# Editing an antibody Fv against a clostridial hydrogenase maturation protease

The target was a hydrogenase maturation protease from Clostridia.

Target sequence: MEVLMIYNDLIDDIKSADYVLFGLGKEIYSSDDTEIYDNLKKLFASMEHVNYFIVSTDKAGTIRNCGLNERRIVCPVNENNAEEEEKQWDFYNKWLSSSLAKKLVIVELGEDFSNPNVIRWPFERIVMINQKAKMYRVHSTFYQIPKEIGDRACAFEMNGAQFIKELVKCC

Starting Fv, numbered sequentially along each chain: VH: QVQLVQSGAEVKKPGSSVKVSCKASGYTFTDYLMHWVRQAPGQGLEWIGVIYPEQGGTAYNQKFKGRATITADKSTSTAYMELSSLRSEDTAVYYCARSSVYDLAGFFGLDVWGQGTLVTVSS VL: QIQLTQSPSSLSASVGDRVTITCSASSSLLYIYWYQQKPGKAPKAWIYKTSKLESGVPSRFSGSGSGTDYTLTISSLQPEDFATYYCQQDDSMESTFGGGTKVEIK

This is the structural model for those sequences.
């Protein structure tokens, strides 16, 4: 019952947000769950009217080949198309800047410290700077929230791929 | 003409506070972030913190957290940095510098700098 | 907090020389920024996003690098290039600068 309220709270926040930012880390793109990309497709299909953007730290850029809206994805460390990812990074920055002073919901899933300059640190700074931002951080180990943003962030000690699997059941 | 004009030099005693101002002109103040950076005599640059003037959201270098307070007044296009419990090692030139909100995901280049304000802390 | 180490801390070179300044980071970065500072003046933005020249910066300047190792190069040193050059990272929660490289002309 209380677990279902947490997922429903996130879904409610997403539906009422002006902007929704997803960060997808290693627990997502290195998951041994064969359904992870199908679950991602289900999640984002339920969000057709949501103004979202997806940031991934996958060097292989595999998320671009799983049927999602590629115009709303950036993989800045993708080794297979670095020039196009740089252009997409510029678009992402403009999108994120438009979220200032607006309700922004950040969903950070399974990100660690191997590329902290892509998701980890920028997401924390945005919550500090945009006082209408709220973050959900999900990781099996690295779920801890800096004290500076504790009142506008929620931590989940959980594998990111498993969190997606449970979240789509509430859609 | 984009300009950042800072308040004049200050001489302070240990244990006191200083508040440095930075008045912006030639651009829309709330479209940019405002940073504070200091430089001790003969030393390099040290970042203090940043403010988003539209909402007043701030981030600080941990070294200064608890002593530095960065604020902004949208109606006068002016940013402020107050440093309390001053020590002799706080003697430095204090700069304001702006960055674009369009590089918000990190990578804030400081494209325009104020002229600097010398703060001297001596007994 | 990411530490930036600049090398050398100072150098002397002749007009027309090729000058290379390095900046090494304690952790991998996406971009680095460079600033030029002349004595008694505020720093000026010089190179942004590793390799992109700010408006008005002469084409003899270039920036390159990736990961932890970055360089600023002056292909043919001119008298007006006397300055201290600082690198900056902004990838962490706290922005940091390198210690600076002072360029002096013989």
């Amino acid at each position: 019952m209380e677990v279902l309220m947490i997922y429903n709270d996130l879904i409610d926040d997403i539906k009422s947000a002006d902007y929704v930012l997803f960060g997808l880390g290693k627990e997502i793109y290195s998951s041994d769950d064969t359904e992870i990309y199908d679950n991602l497709k289900k999640l984002f299909a339920s969000m057709e009217h949501v103004n979202y953007f997806i940031v991934s730290t996958d060097k292989a850029g595999t998320i671009r080949n799983c049927g999602l809206n590629e115009r709303r994805i950036v993989c800045p460390v993708n080794e297979n198309n670095a020039e196009e990812e740089e252009k997409q990074w510029d678009f992402y920055n403009k999108w994120l800047s438009s979220s200032l002073a607006k309700k922004l919901v950040i969903v950070e899933l399974g990100e660690d410290f191997s590329n902290p300059n892509v998701i980890r640190w920028p997401f924390e700074r945005i919550v500090m700077i945009n006082q209408k931002a709220k973050m959900y951080r999900v990781h099996s180990t690295f779920y801890q929230i800096p004290k500076e943003i504790g009142d506008r962030a929620c931590a989940f000690e959980m594998n990111g791929a498993q969190f997606i699997k449970e979240l789509v059941k509430c859609c | 003409q984009v300009q950042l004009v800072q308040s004049g030099a200050e001489v302070k005693k240990p244990g006191s506070s200083v508040k440095v101002s930075c008045k912006a002109s030639g651009y829309t103040f709330t479209d940019y972030l405002m940073h504070w950076v200091r430089q001790a005599p003969g030393q390099g640059l040290e970042w203090i913190g940043v403010i988003y003037p539209e909402q007043g959201g701030t981030a600080y270098n941990q070294k200064f957290k608890g002593r530095a307070t960065i604020t902004a007044d949208k109606s006068t296009s002016t940013a402020y940095m107050e440093l309390s419990s001053l020590r002799s090692e706080d003697t430095a030139v204090y700069y304001c510098a702006r960055s674009s909100v369009y590089d918000l995901a990190g990578f804030f280049g400081l494209d325009v700098w104020g002229q600097g304000t010398l703060v001297t802390v001596s007994s | 907090q990411i530490q930036l180490t600049q090398s050398p801390s100072s150098l002397s070179a002749s007009v027309g020389d090729r000058v290379t300044i390095t900046c090494s980071a304690s952790s991998s970065l996406l971009y680095i920024y460079w600033y030029q500072q002349k004595p008694g003046k505020a720093p000026k933005a010089w190179i942004y996003k590793t390799s992109k020249l700010e408006s008005g910066v002469p084409s003899r300047f270039s920036g390159s690098g990736s990961g932890t190792d970055y360089t600023l190069t002056i292909s043919s040193l001119q008298p007006e290039d006397f300055a201290t050059y600082y690198c900056q990272q902004d990838d962490s929660m706290e922005s940091t600068f390198g210690g600076g490289t002072k360029v002096e002309i013989k």

All complexes were modeled, and the binding outcomes drawn from them are predictions rather than measurements.

## 1. VL Met93 to Lys

Changing VL Met93 to Lys in CDR-L3 was strongly favored by the calculation. Methionine had packed against target Trp121, Glu124 and Met128, whereas lysine kept only Trp121. Nearby, VL Asp91 gained contact with target Trp121 and VL Ser92 with target Pro122, although some other contacts were lost. The loop may have settled better, but the contacts did not explain so large a gain. This candidate became the parent.

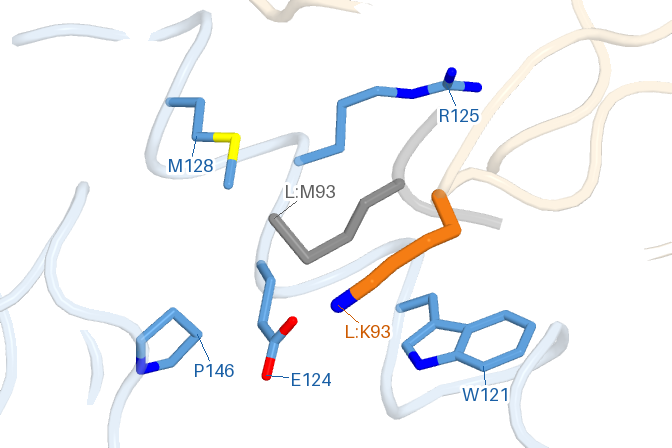
VL Met93 (gray) to Lys (orange), with target residues including Trp121, Glu124 and Met128 in blue. Each close-up shows one of several predicted models, with close polar atoms joined by dashes; the description keeps to bonds found in a majority of the models.

## 2. VH Tyr102 to Trp and VL Tyr31 to Gly

The calculation disfavored VH Tyr102 to Trp combined with VL Tyr31 to Gly. In CDR-H3, tryptophan retained target Ser97 but lost Lys94. In CDR-L1, glycine gave up a glancing contact with target Trp89. Either loss could have mattered, and neither edit was kept.

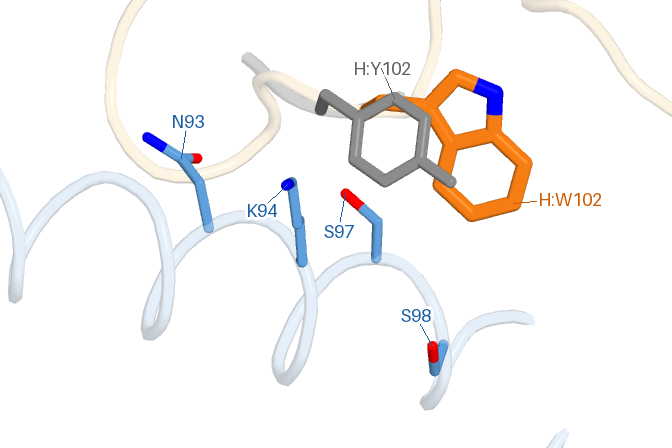
VH Tyr102 to Trp, beside target Lys94 and Ser97.

## 3. VL Leu30 to Arg

VL Leu30 to Arg, in CDR-L1, was disfavored, and the parent stood. Leucine had only grazed target Trp89 and Val118, while arginine lay against Trp89 without forming a salt bridge. Meanwhile, VH Val101 and Tyr102 lost packing against the target helix bearing Lys94 and Ser97, which may have outweighed the local gain.

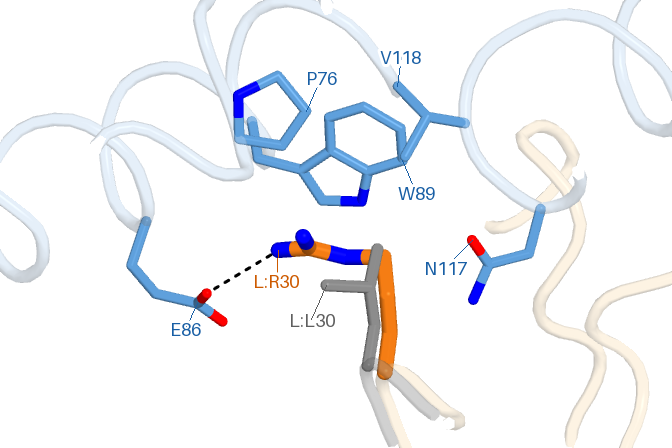
VL Leu30 to Arg, near target Glu86, Trp89 and Val118.

## 4. VH Leu104 to Ile

The calculation was indifferent to VH Leu104 to Ile in CDR-H3, so leucine stayed. Both side chains met the hydrophobic patch of target Leu96, Leu100 and Ile129, and isoleucine also reached Ser97 and Ile126. The patch apparently accepted either isomer.

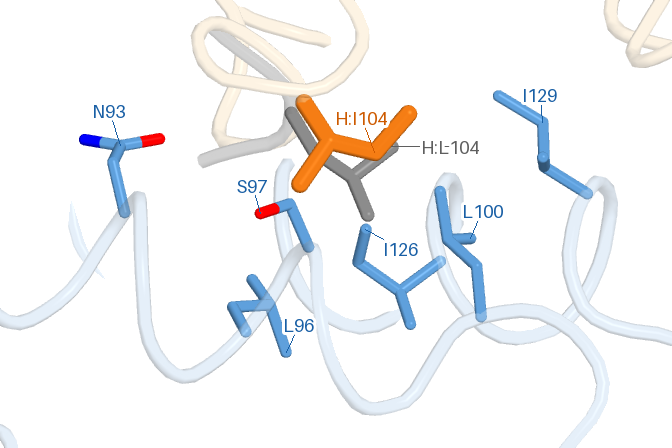
VH Leu104 to Ile, among target Leu96, Leu100, Ile126 and Ile129.

## 5. VH Thr58 to Ser and VH Gly106 to Lys

Together, VH Thr58 to Ser and VH Gly106 to Lys were strongly disfavored and were discarded. In CDR-H2, serine brushed target Met128 as threonine had. In CDR-H3, glycine had scarcely met target Arg125, whereas lysine packed against Trp89 and hydrogen-bonded to the Asn117 backbone. VH Val101 and Tyr102 lost packing, suggesting that the added bulk shifted their loop, though neither edit was tested alone.

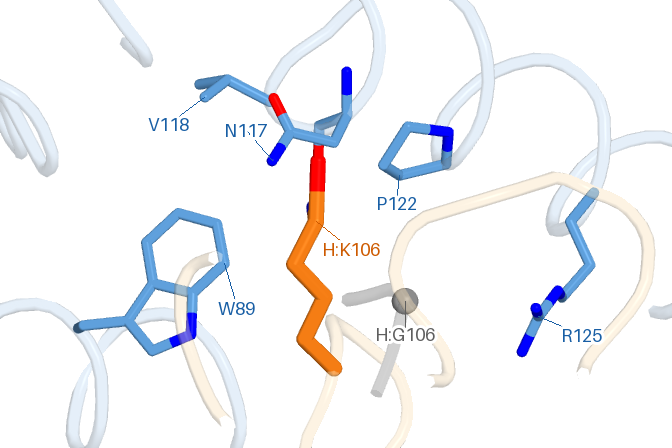
VH Gly106 to Lys, with target Trp89, Asn117 and Arg125.

## 6. VH Gly106 to Trp and VH Phe107 to Trp

A candidate with both VH Gly106 and VH Phe107 changed to Trp was strongly disfavored by the calculation. VH Trp106 took over the contact with target Trp89 from the phenylalanine, while VH Trp107 only skimmed target Arg125, Ile126 and Ile129. VH Val101 and Tyr102 again lost packing. Adjacent indole rings probably forced CDR-H3 to rearrange, and the parent was retained.

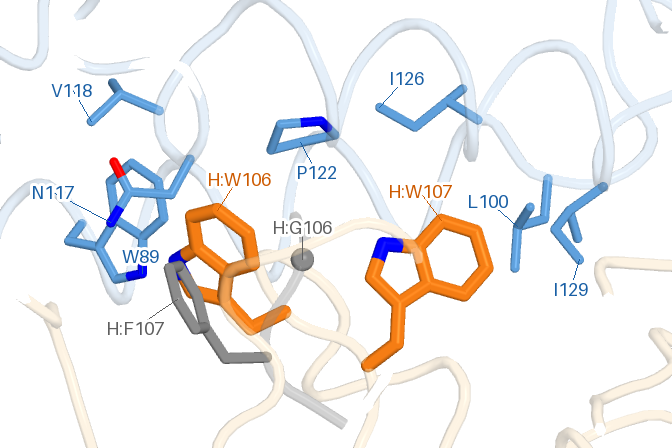
VH Gly106 to Trp and Phe107 to Trp near target Trp89, Ile126 and Ile129, with the parent overlaid on the new pose.

## 7. VL Ser92 to Gly

The calculation favored VL Ser92 to Gly in CDR-L3, and the edit was carried forward. Serine had rested against target Trp121 and Pro122. Glycine instead used its backbone to hydrogen-bond with target Arg125. Removing the side chain may have let the loop approach the arginine with less strain.

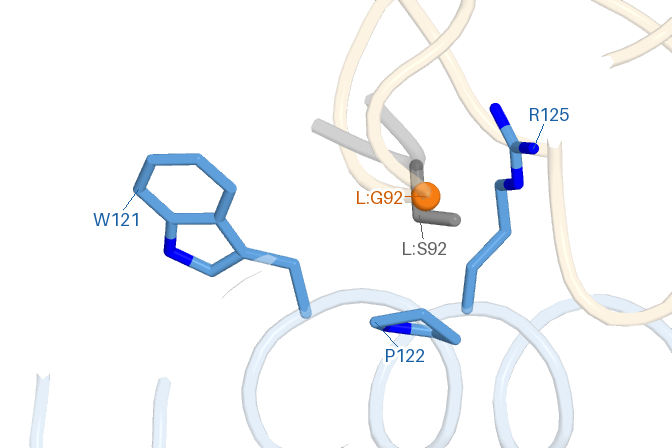
VL Ser92 to Gly, beside target Trp121, Pro122 and Arg125.

## 8. VH Leu104 to Ile

On the new parent, VH Leu104 to Ile was neither favored nor disfavored, and it was not adopted. Isoleucine preserved the contacts with target Leu96, Leu100 and Ile129 and added Ser97, again suggesting equivalent hydrophobic coverage.

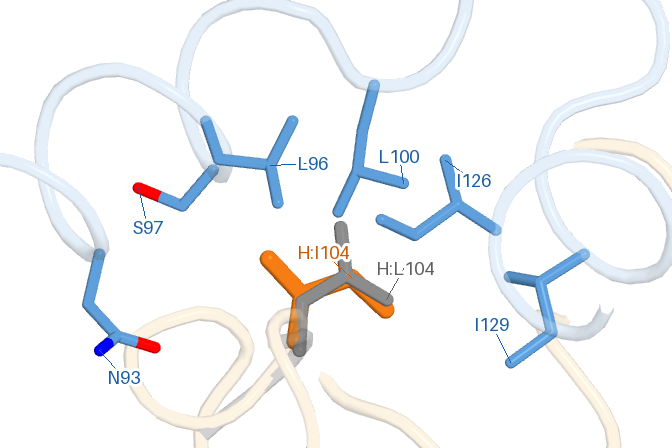
VH Leu104 to Ile, with target Leu96, Ser97, Leu100 and Ile129.

## 9. VL Lys49 to Arg

VL Lys49 to Arg, in CDR-L2, left the prediction essentially unchanged. Either positively charged side chain formed a salt bridge with target Asp90, which likely made them interchangeable. The parent kept lysine.

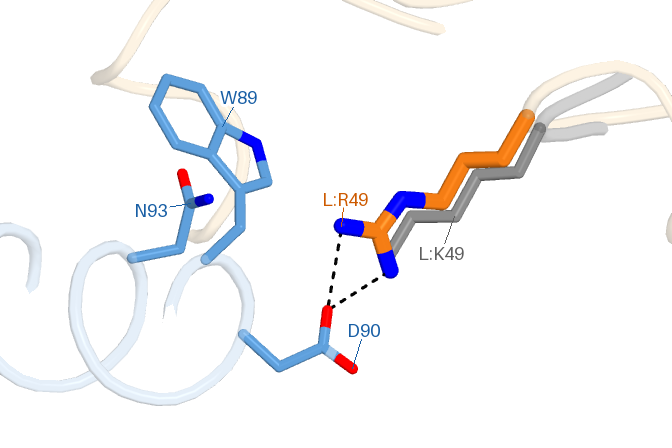
VL Lys49 to Arg, near target Trp89, Asp90 and Asn93.

## 10. VH Val101 to Leu

Changing VH Val101 to Leu in CDR-H3 was neutral in the calculation, and valine remained. Leucine held on to target Leu100 but lost Ser97, while the VH Leu104 backbone gained a hydrogen bond to target Asn93. These changes may have offset each other.

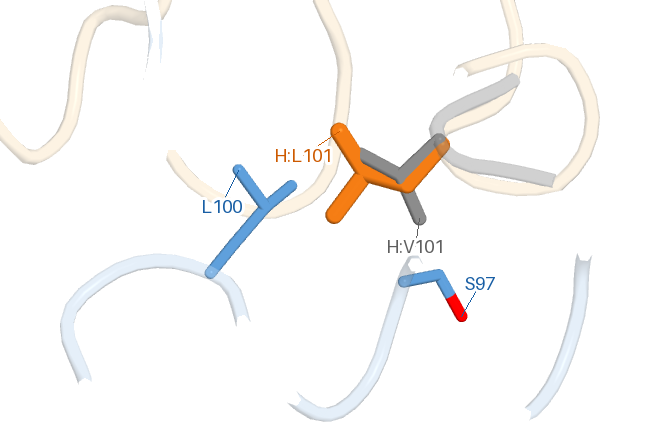
VH Val101 to Leu, beside target Ser97 and Leu100.

## 11. VL Gly92 to Arg

VL Gly92 to Arg was disfavored by the calculation and dropped. The backbone hydrogen bond to target Arg125 survived, and the new side chain packed against target Pro122 and Arg125. This brought two positive charges close together, so repulsion or crowding was a plausible cause.

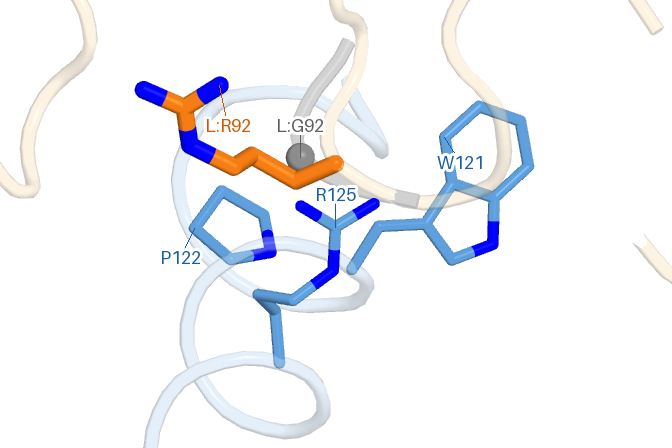
VL Gly92 to Arg, with target Trp121, Pro122 and Arg125.

## 12. VH Phe107 to Thr

VH Phe107 to Thr came out about level with the parent and was not kept. Aromatic packing against target Trp89 gave way to faint contacts with Trp89 and Asn93. New hydrogen bonds to target Asn93, from VH Asp103 and the VH Leu104 backbone, may have compensated.

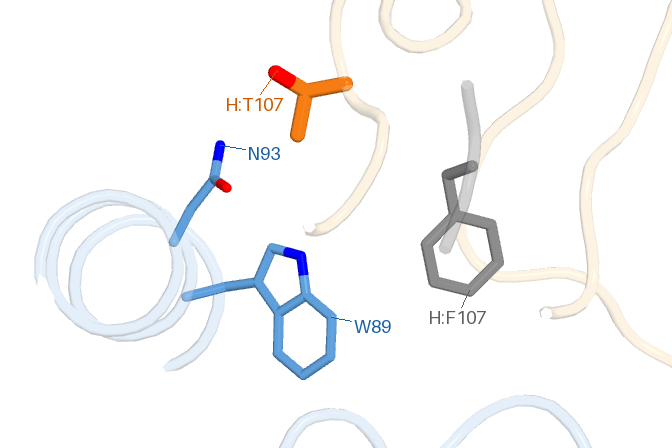
VH Phe107 to Thr near target Trp89 and Asn93, with the parent overlaid on the new pose.

## 13. VH Leu33 to Phe and VL Leu30 to Arg

Pairing VH Leu33 to Phe with VL Leu30 to Arg was favored by the calculation, and both edits entered the parent. In CDR-H1, leucine had made no stable target contact, whereas the larger phenylalanine reached target Leu100 and Ile129. VL Leu30 had packed against target Pro76 and Trp89. Arginine kept Trp89, hydrogen-bonded to the Pro76 backbone and formed a salt bridge with target Glu86. VL Tyr31 also bonded to that glutamate, while VL Lys49 lost its bridge to target Asp90.

Alone on an earlier parent, VL Arg30 had lacked a salt bridge and been disfavored. Its value may depend on its surroundings, and the gain here could not be assigned to either edit.

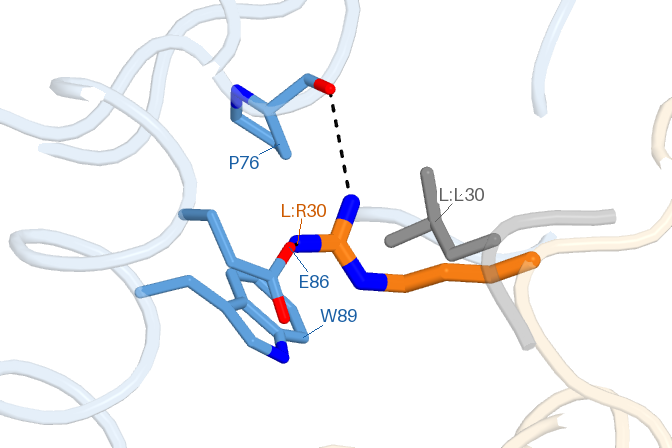
VL Leu30 to Arg, beside target Pro76, Glu86 and Trp89.

## 14. VH Ala59 to Trp

The calculation showed no preference when VH Ala59, in CDR-H2, was changed to Trp. Alanine contacted target Arg125 and Met128, and tryptophan extended to Glu124, Glu148 and Ile149 as well. Covering this partly charged surface with a ring perhaps offered little, and alanine stayed.

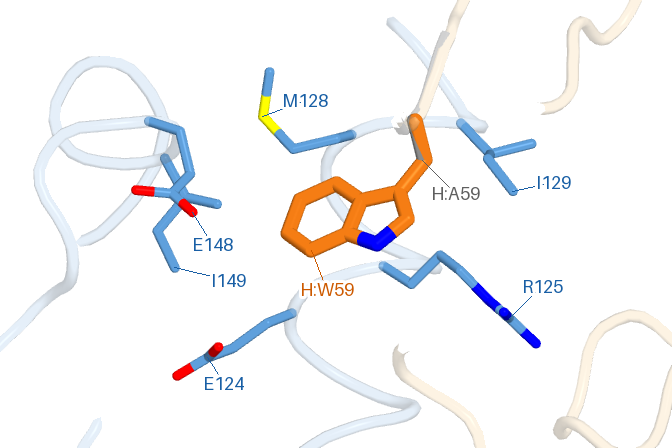
VH Ala59 to Trp, with target Glu124, Arg125, Met128 and Glu148.

## 15. VH Val101 to Ile

VH Val101 to Ile made no appreciable difference and was set aside. Contact with target Leu100 persisted, while a backbone hydrogen bond replaced the packing against target Ser97. Each aliphatic residue tried here appeared sufficient to cover the target leucine.

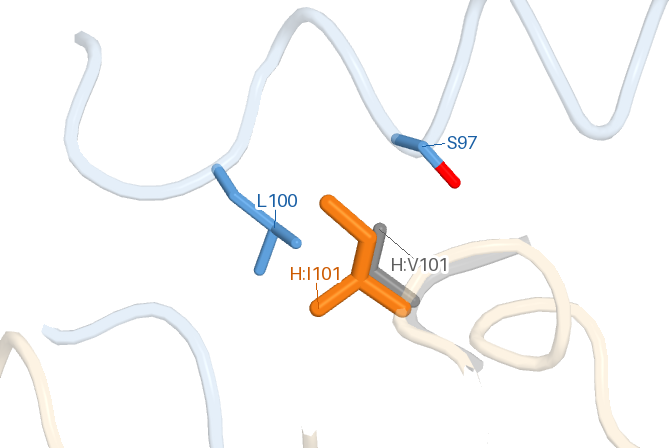
VH Val101 to Ile, near target Ser97 and Leu100.

## 16. VH Leu104 to Trp

Enlarging VH Leu104 to Trp was neither favored nor disfavored, leaving the parent in place. Tryptophan retained target Leu96, Leu100, Ile126 and Ile129, and its backbone bonded to target Asn93 and Ser97. Packing lost at VH Ala59, Tyr102 and Ala105 may have balanced these gains.

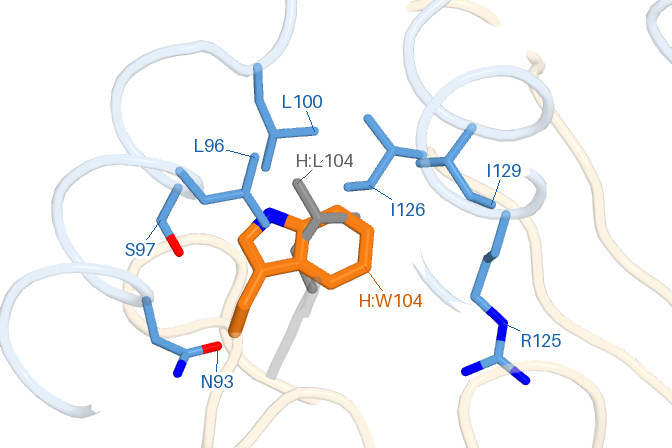
VH Leu104 to Trp, among target Asn93, Leu96, Leu100 and Ile129.

## 17. VL Asp91 to Asn and VL Gly92 to Ile

VL Asp91 to Asn with VL Gly92 to Ile was strongly disfavored, and neither edit was retained. Asparagine contacted target Trp121 as aspartate had. Isoleucine kept the backbone bond to target Arg125 and added packing against Trp121, Pro122 and Arg125, but VH Ala59, VH Phe107 and VL Arg30 each lost contacts. The branched side chain may have displaced the Fv, although the loss of negative charge could also have contributed.

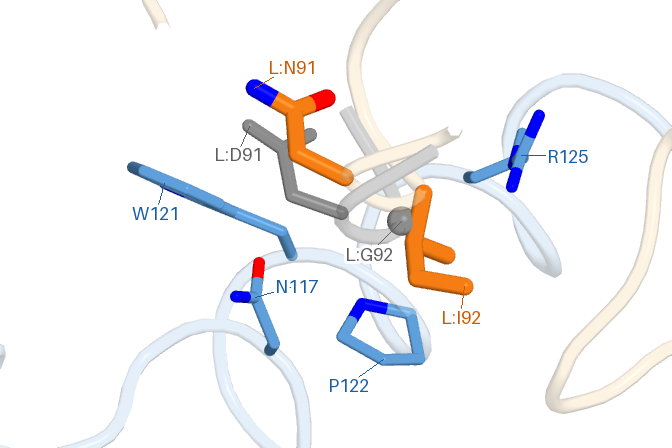
VL Asp91 to Asn and Gly92 to Ile, with target Trp121, Pro122 and Arg125.

## The final design and the target's preferences

Candidate 13 was the best overall, and the calculation strongly favored it over the starting Fv. It carried VH Leu33 to Phe, VL Leu30 to Arg, VL Ser92 to Gly and VL Met93 to Lys, and its interface was modeled with confidence.

Final Fv: VH: QVQLVQSGAEVKKPGSSVKVSCKASGYTFTDYFMHWVRQAPGQGLEWIGVIYPEQGGTAYNQKFKGRATITADKSTSTAYMELSSLRSEDTAVYYCARSSVYDLAGFFGLDVWGQGTLVTVSS VL: QIQLTQSPSSLSASVGDRVTITCSASSSLRYIYWYQQKPGKAPKAWIYKTSKLESGVPSRFSGSGSGTDYTLTISSLQPEDFATYYCQQDDGKESTFGGGTKVEIK

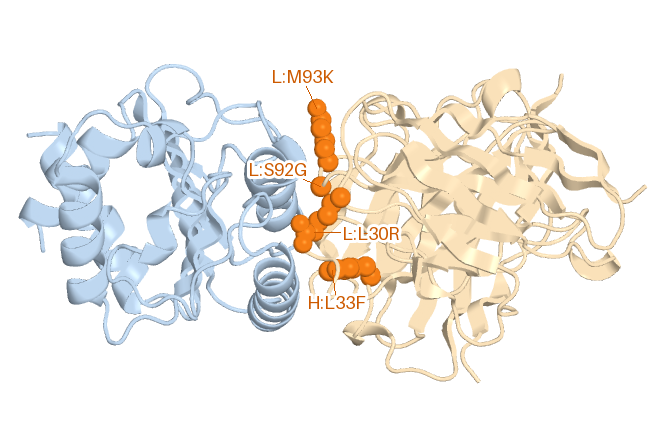
The final complex, with the target pale blue, the Fv pale orange and side chains that differ from the start as orange spheres.

The predictions favored hydrophobic coverage of target Leu96, Leu100, Ile126 and Ile129, supplied by VH Phe33, Tyr52, Val101 and Leu104. Other nonpolar residues at VH 101 and 104 were tolerated without benefit. VH Ala105, VH Phe107 and VL Arg30 surrounded target Trp89, although the ring at VH 107 was dispensable. Arginine at VL 30 was favored only in the candidate that also carried VH Phe33, where it paired with target Glu86.

Around target Trp121 and Arg125, the predictions preferred lysine to methionine at VL 93 and glycine at VL 92, while VL Asp90 supplied an acidic partner for the arginine. They argued against larger residues at VL 92 and, on the evidence of paired edits only, against bulk at VH Gly106. Added contacts often brought no gain in predicted binding, particularly when packing was lost elsewhere.